# Nanobody variants against a Bacteroidota protein

The target is a glucosamine/galactosamine-6-phosphate isomerase domain-containing protein from Bacteroidota.

Target sequence: METNNQKNLNPMKITYFDDSSKMSAFASLMVLNELRKKQYLLIAAATGGSPEGLYQMLEKRYQFDPELFEKLRVLKLDEWGGIPMSDPGSCHSYLNEKVLKPLHVSSDRYLAFDSAAPDPAEECRRIQEEIDHTGPIDCCILGLGKNGHIGFNEPASILQSDCHVAKLSAETIDHPLVQAMSQTPSFGMTVGMKGIMQSKKILLLITGSGKQEAIKKLMEKEISTQLPASFLWLHGDVECLIDKTSC

Starting nanobody, numbered sequentially along the chain: QVQLQESGGGLVQAGGSLRLSCTTSGFTISRYILSWFRQAPGEEREFVGAIRKSEGRTDYADSVKGRFTISRDNAKNTFYLQMNSLKTEDTAVYYCAKGAFLPPNYTESSVTYWGQGTQVTVSS

The two are predicted to dock like this:
Amino acid sequence: METNNQKNLNPMKITYFDDSSKMSAFASLMVLNELRKKQYLLIAAATGGSPEGLYQMLEKRYQFDPELFEKLRVLKLDEWGGIPMSDPGSCHSYLNEKVLKPLHVSSDRYLAFDSAAPDPAEECRRIQEEIDHTGPIDCCILGLGKNGHIGFNEPASILQSDCHVAKLSAETIDHPLVQAMSQTPSFGMTVGMKGIMQSKKILLLITGSGKQEAIKKLMEKEISTQLPASFLWLHGDVECLIDKTSC
Amino acid sequence: QVQLQESGGGLVQAGGSLRLSCTTSGFTISRYILSWFRQAPGEEREFVGAIRKSEGRTDYADSVKGRFTISRDNAKNTFYLQMNSLKTEDTAVYYCAKGAFLPPNYTESSVTYWGQGTQVTVSS
Repeated sequence: METNNQKNLNPMKITYFDDSSKMSAFASLMVLNELRKKQYLLIAAATGGSPEGLYQMLEKRYQFDPELFEKLRVLKLDEWGGIPMSDPGSCHSYLNEKVLKPLHVSSDRYLAFDSAAPDPAEECRRIQEEIDHTGPIDCCILGLGKNGHIGFNEPASILQSDCHVAKLSAETIDHPLVQAMSQTPSFGMTVGMKGIMQSKKILLLITGSGKQEAIKKLMEKEISTQLPASFLWLHGDVECLIDKTSC
Repeated sequence: QVQLQESGGGLVQAGGSLRLSCTTSGFTISRYILSWFRQAPGEEREFVGAIRKSEGRTDYADSVKGRFTISRDNAKNTFYLQMNSLKTEDTAVYYCAKGAFLPPNYTESSVTYWGQGTQVTVSS
């Protein structure tokens, strides 16, 4: 809680690292600091290559201090639609392997879109209602898409505030997780711009190939629905952590 | 539309039993933490007990442990509070509730929706 004497909202803090390992180590210290302040921390967890090193560092910390993670709560940031939860390319399979099992996060501490929901729009409303009552998200872990998307908030003429069914771009479908699937998903489900922007802290992790143009556009500081990550410049507590090898 | 409605409250003598029902609609009850709270006049709402998601593990406040039991019937979209060996201090309005997460320290901060409440009165 801020007092009248603590009023400075800082623009996005940008830090460059020599490699993804150093970026991930720093990201883990930031998450651990928040977890020490609030052991029932609610994180929104992205998948993909960008947060992988962070999750590995948290797993290592768990081995030395498991009680620190005992009350950790995890919200799945997004999920591919129309595939089984057990699909090796699903966001569930990724989070189960890299976060839930290693940190011993039971189903009682995990909130997630169901990839096989028969009514995806209803599933999105369900998740939004839970965020409205249990949020805001304490720490939102994001990667930067090659086209500037965050979660499955794709470039568009308008962006959605609430959790919603997302039409996936060709660049998003080219994701390595999709390559592991038996079929290409045509839609996804995502935490919307409101849930992301209302998060108390945002970690934007940028690593991997193909990010150069999105990074350049982000650094222009122009807010556009055609670059969803650009809205993060409006947030008061964003740590943008960049692996120099992606520049 | 999410709805929770309690029933089964009433007047009972100390040492007696009551079973409360919470009939729900608009959600799949096995996907949530389902809980009971109670509020005596002039008091804050306090946790009574909860049933967890898929495993069905139950947790209870110390004051009711061993006397109260929570169960659920997924086919009927209903969950229950069986209250045995009732005491005059159990007199309260009882509320059913749902939430996505087990509440920290059994506070109501994780509750998404509440029922309207049902009065339980235990006479000496």

Every structure here, and every gain or loss in binding, is a computational estimate rather than a measurement.

## 1. R31Y

Q: What does R31Y do to the starting binder's predicted binding?

A: It strengthens it, and this variant becomes the reference, the design that receives further mutations. In CDR1, Arg31 forms a salt bridge with target Glu123 but lies against the positive target Arg126. Tyr31 still packs on Arg126 and hydrogen-bonds to target Asp114. That bond and the relief of repulsion probably outweigh the lost bridge.

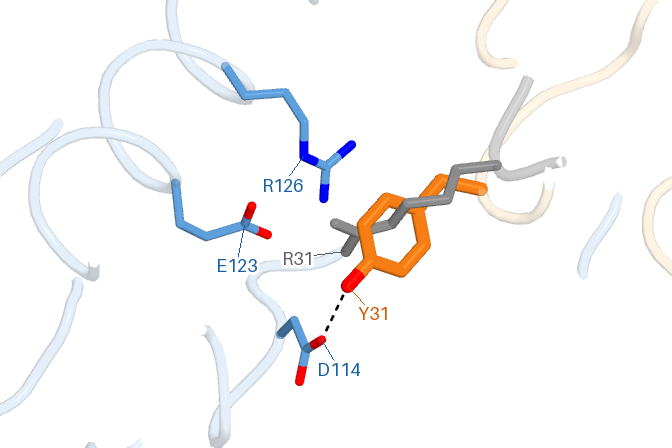
R31Y, with the old side chain gray, the new one orange, and target Asp114, Glu123 and Arg126 blue. Throughout, dashed lines are the polar contacts of just the one model drawn; the text counts only contacts that most of the models share.

## 2. K53L, S54N

Q: True or false: K53L with S54N weakens binding.

A: True, predicted binding is far weaker. In CDR2, Lys53 hydrogen-bonds to the backbone of target Ser107 and Tyr110, while Ser54 only grazes the surface. The variant cannot be placed reliably. Leucine's side chain cannot donate hydrogen bonds, a plausible cause, though neither mutation is tested alone.

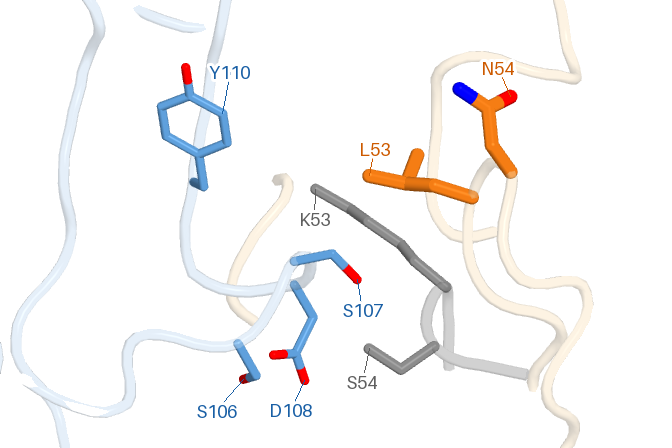
K53L and S54N near target Ser107, Asp108 and Tyr110.

## 3. Y31N, S109R

Q: Does Y31N with S109R strengthen binding?

A: No, modelled binding gets weaker. Asn31 loses the tyrosine's contacts with target Asp114 and Arg126, perhaps because it is too short. The binder's new Arg109, in CDR3, only brushes target Tyr40 and apparently offers little in return.

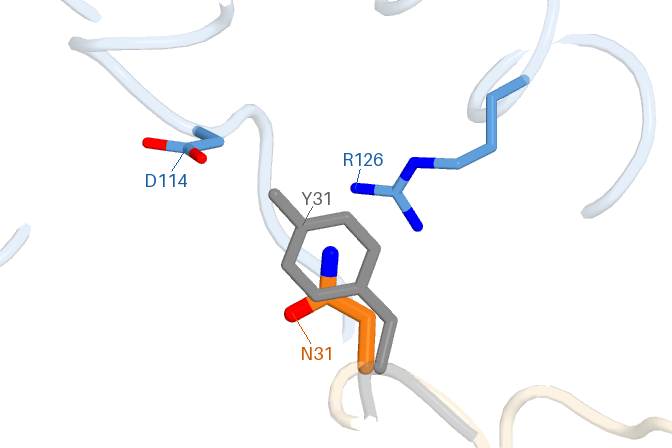
Y31N near target Asp114 and Arg126.

## 4. I33A

Q: Could you say whether the binder attaches better after I33A?

A: No, it is predicted to attach far less well. Ile33 in CDR1 rests against target Asp108, and with alanine no dependable binding mode emerges. The larger side chain probably supplies packing that a methyl group cannot.

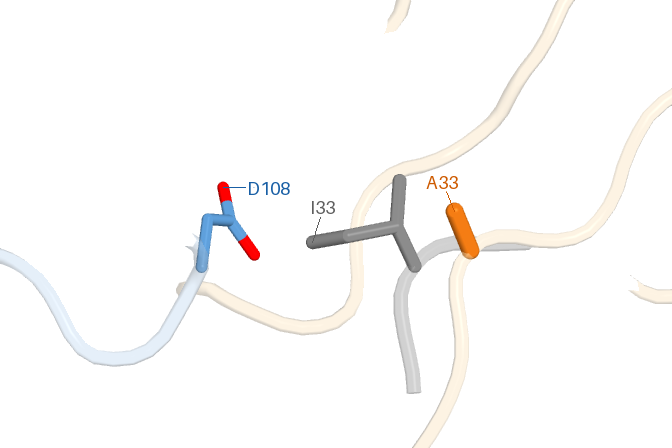
I33A beside target Asp108.

## 5. P104F

Q: Assume P104F is introduced. Is binding predicted to drop?

A: Yes, sharply. Pro104 in CDR3 lies against target Tyr40, whereas the variant's position on the target is uncertain. The bulky, nonpolar ring may fit poorly at this site.

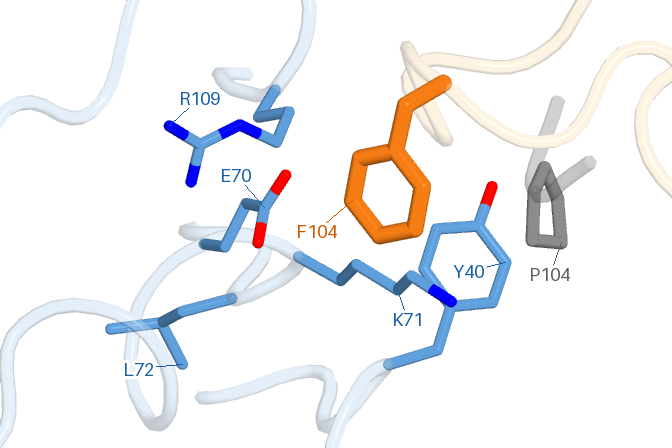
P104F overlaid on the reference pose, near target Tyr40, Glu70 and Lys71.

## 6. A100R, T107D

Q: Give a verdict on A100R with T107D: tighter, looser or the same?

A: Much looser, by prediction, with no convincing complex. In CDR3, Ala100 sits against target Glu130, while Thr107 makes no lasting contact. Arginine could complement the glutamate's charge but may be too large, although this pair does not isolate its effect.

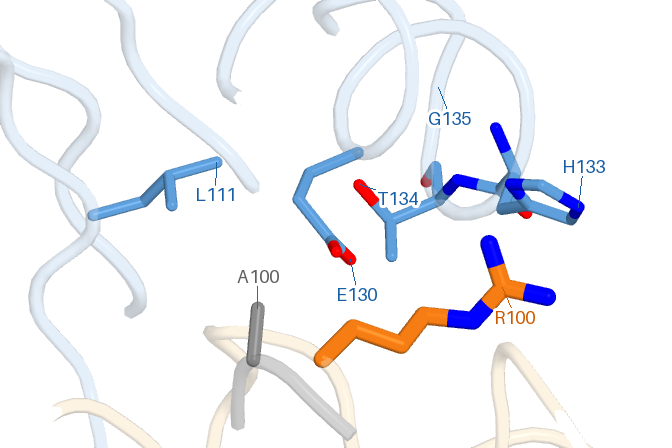
A100R overlaid on the reference pose, near target Leu111, Glu130 and His133.

## 7. P104E, T107D

Q: What do P104E and T107D do to binding?

A: They strengthen predicted binding, and both join R31Y in the reference. Glu104 preserves the packing against target Tyr40 and adds a salt bridge to target Lys71, while binder Asp107 has no stable contact. Target Asp108 gains hydrogen bonds from binder Ser54 and packing from Leu102, but loses its bridge to binder Arg52. The new charge pair may help, though the two mutations cannot be separated.

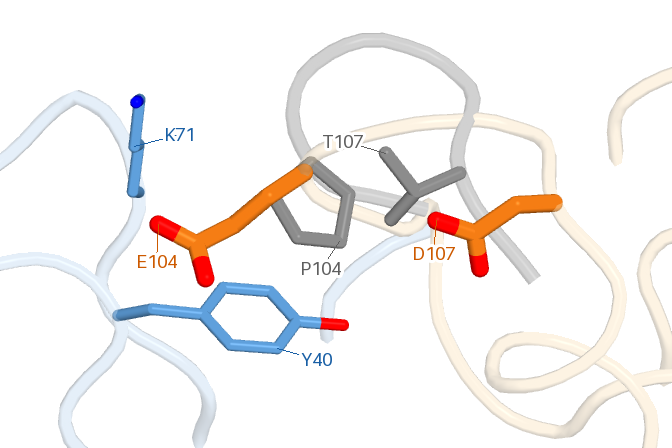
P104E and T107D, with target Tyr40 and Lys71.

## 8. L102A

Q: True or false: L102A makes the nanobody a weaker binder.

A: True, it is computed to be weaker. Leu102 in CDR3 packs against target Asp108 and Arg109 and shares a backbone hydrogen bond with Asp108. Ala102 touches target Arg73 and Arg109 but loses Asp108. Binder Tyr32 also loses its hydrogen bonds to target Arg126 and Glu130, and binder Ile33 its packing, suggesting a wider shift.

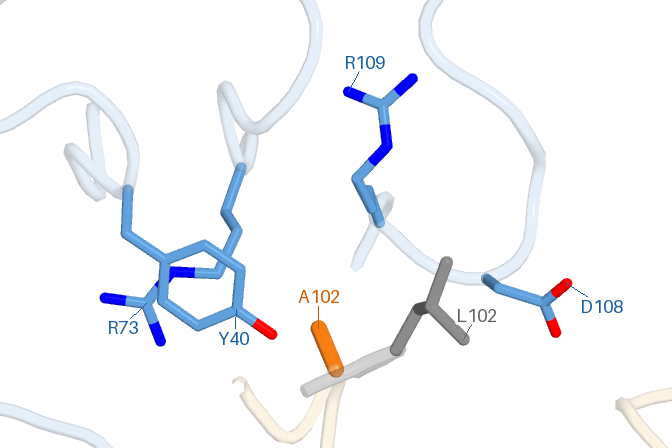
L102A among target Tyr40, Arg73, Asp108 and Arg109.

## 9. K53L, F101L, E104V

Q: Does combining K53L, F101L and E104V strengthen binding?

A: No, predicted binding gets far weaker, with no trustworthy placement. In the reference, Phe101 of CDR3 nestles among target Leu42, Arg73, Arg109, Tyr110, Leu111 and Thr134. Leucine may fill that space poorly, but the polar side chains of binder Lys53 and Glu104 disappear too, so any of the three could contribute.

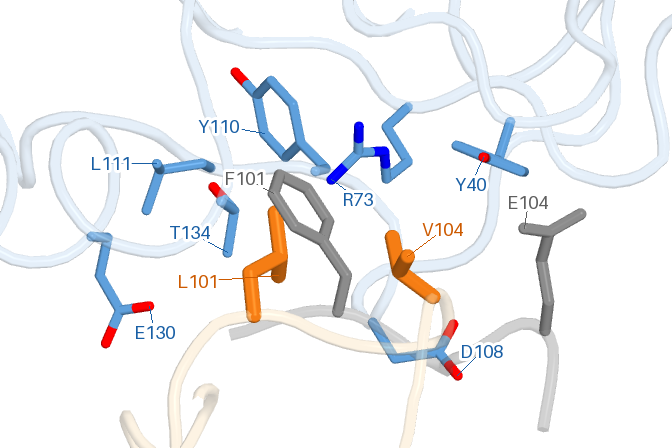
F101L and E104V near target Tyr40, Arg73, Leu111 and Thr134.

## 10. E55G, L102A

Q: Could you say whether the binder attaches better after E55G and L102A?

A: No, it is expected to attach less well. Position 55 in CDR2 makes no persistent contact either way. Ala102 again loses target Asp108, and the Tyr32 hydrogen bonds and Ile33 packing in CDR1 go too. Gains elsewhere, including binder Arg52's restored salt bridge, apparently do not compensate.

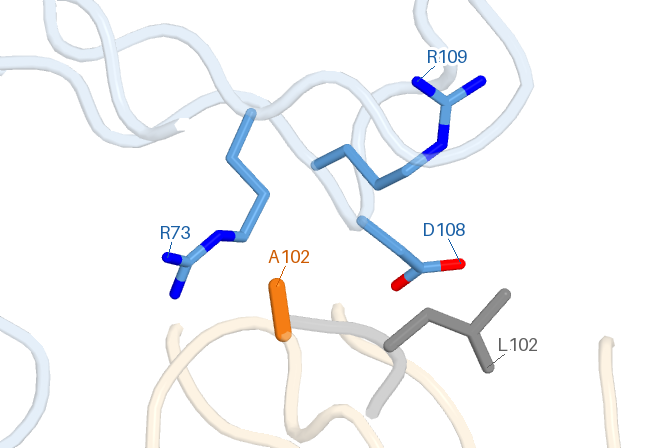
L102A with target Arg73, Asp108 and Arg109.

## 11. Y31V, K98T, F101N

Q: Assume Y31V, K98T and F101N are introduced. Is binding predicted to drop?

A: Yes, steeply, and no reliable complex is found. The mutations remove the tyrosine bonded to target Asp114, the CDR3 lysine paired with target Glu130, and the extensively packed phenylalanine ring. Each loss could matter, but their shares are unknown.

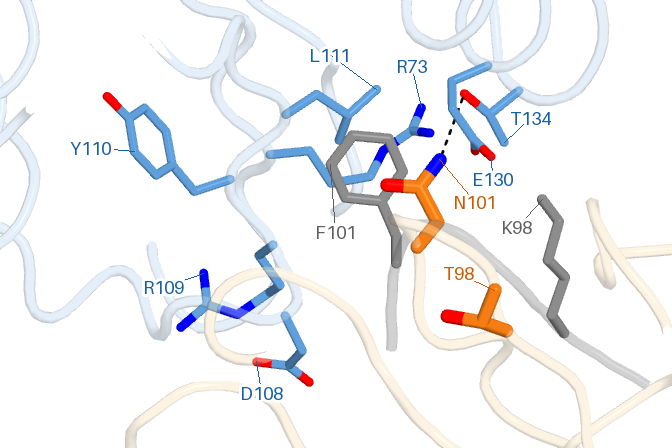
F101N and K98T near target Arg73, Leu111, Glu130 and Thr134.

## 12. L102A, N105Y

Q: Give a verdict on L102A with N105Y: tighter, looser or the same?

A: Looser, as modelled. Neither residue at CDR3 position 105 engages the target steadily. Ala102 lets go of target Asp108, and binder Tyr32 and Ile33 suffer the same losses as with L102A alone.

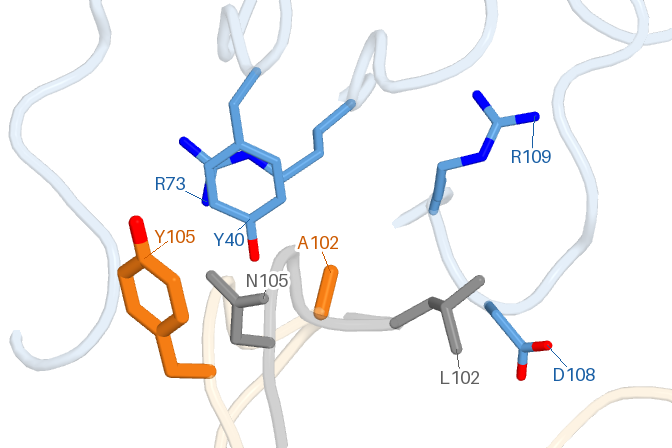
L102A and N105Y, with target Tyr40, Arg73, Asp108 and Arg109.

## 13. E55G, G99F, L102A

Q: What do E55G, G99F and L102A do to binding?

A: They strengthen predicted binding, and all three enter the reference. Here Ala102 keeps its backbone hydrogen bonds to target Tyr40 and Asp108. Binder Arg52 regains its bridge to Asp108, and binder Ser54 switches to target Ser107.

Only G99F distinguishes this from variant 10, so it appears to make the difference in this setting. Phe99 has no steady target contact to explain that; it may support the shape of CDR3.

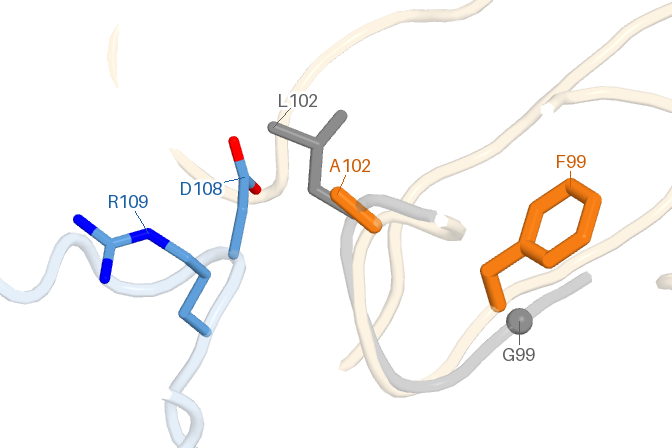
L102A and G99F, with target Asp108 and Arg109.

## 14. Y32H, S54T, S110L

Q: True or false: Y32H, S54T and S110L together weaken binding.

A: True, predicted binding is far weaker. His32 still touches target Arg126 but loses Glu130, Thr54 loses the bond to target Ser107, and Leu110 in CDR3 gives up a faint contact with target His133. Binder Tyr31 also loses contacts while the binder's N-terminus meets target Glu122, suggesting a changed orientation.

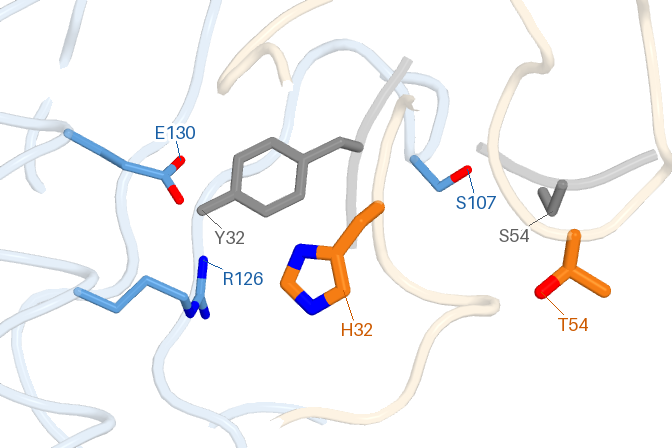
Y32H and S54T, with target Ser107, Arg126 and Glu130.

## What the target favors

Variant 13 is the best overall, predicted to bind far better than the start. It carries R31Y, E55G, G99F, L102A, P104E and T107D.

Final sequence: QVQLQESGGGLVQAGGSLRLSCTTSGFTISYYILSWFRQAPGEEREFVGAIRKSGGRTDYADSVKGRFTISRDNAKNTFYLQMNSLKTEDTAVYYCAKFAFAPENYDESSVTYWGQGTQVTVSS

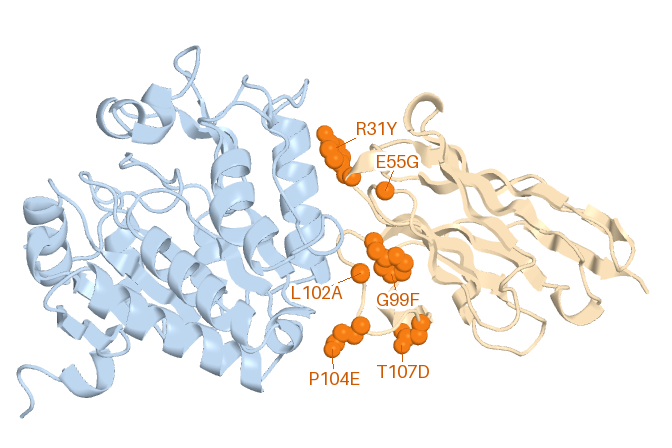
The final complex, with the target pale blue, the binder pale orange and side chains that differ from the start as orange spheres.

The predictions favor aromatic binder residues at three sites: Tyr31 by target Asp114 and Arg126, Tyr32 by target Glu130, and Phe101 by target Leu42 and Leu111. Around the target's Asp108 loop, they favor hydrophobic Ile33, positive Arg52 and Lys53, small polar Ser54, and a backbone bond from position 102. Binder Lys98 and a small Ala100 face target Glu130. Several of these preferences rest on combined mutations.

Glutamate is favored at binder position 104, together with Asp107, although the final model retains only its packing on target Tyr40, without the Lys71 bridge.

The predictions argue against arginine at 31, trimming Ile33, phenylalanine at 104 and, less certainly, bulk at 100 or leucine at 53. They favor alanine at 102 only in the variant that also carries Phe99.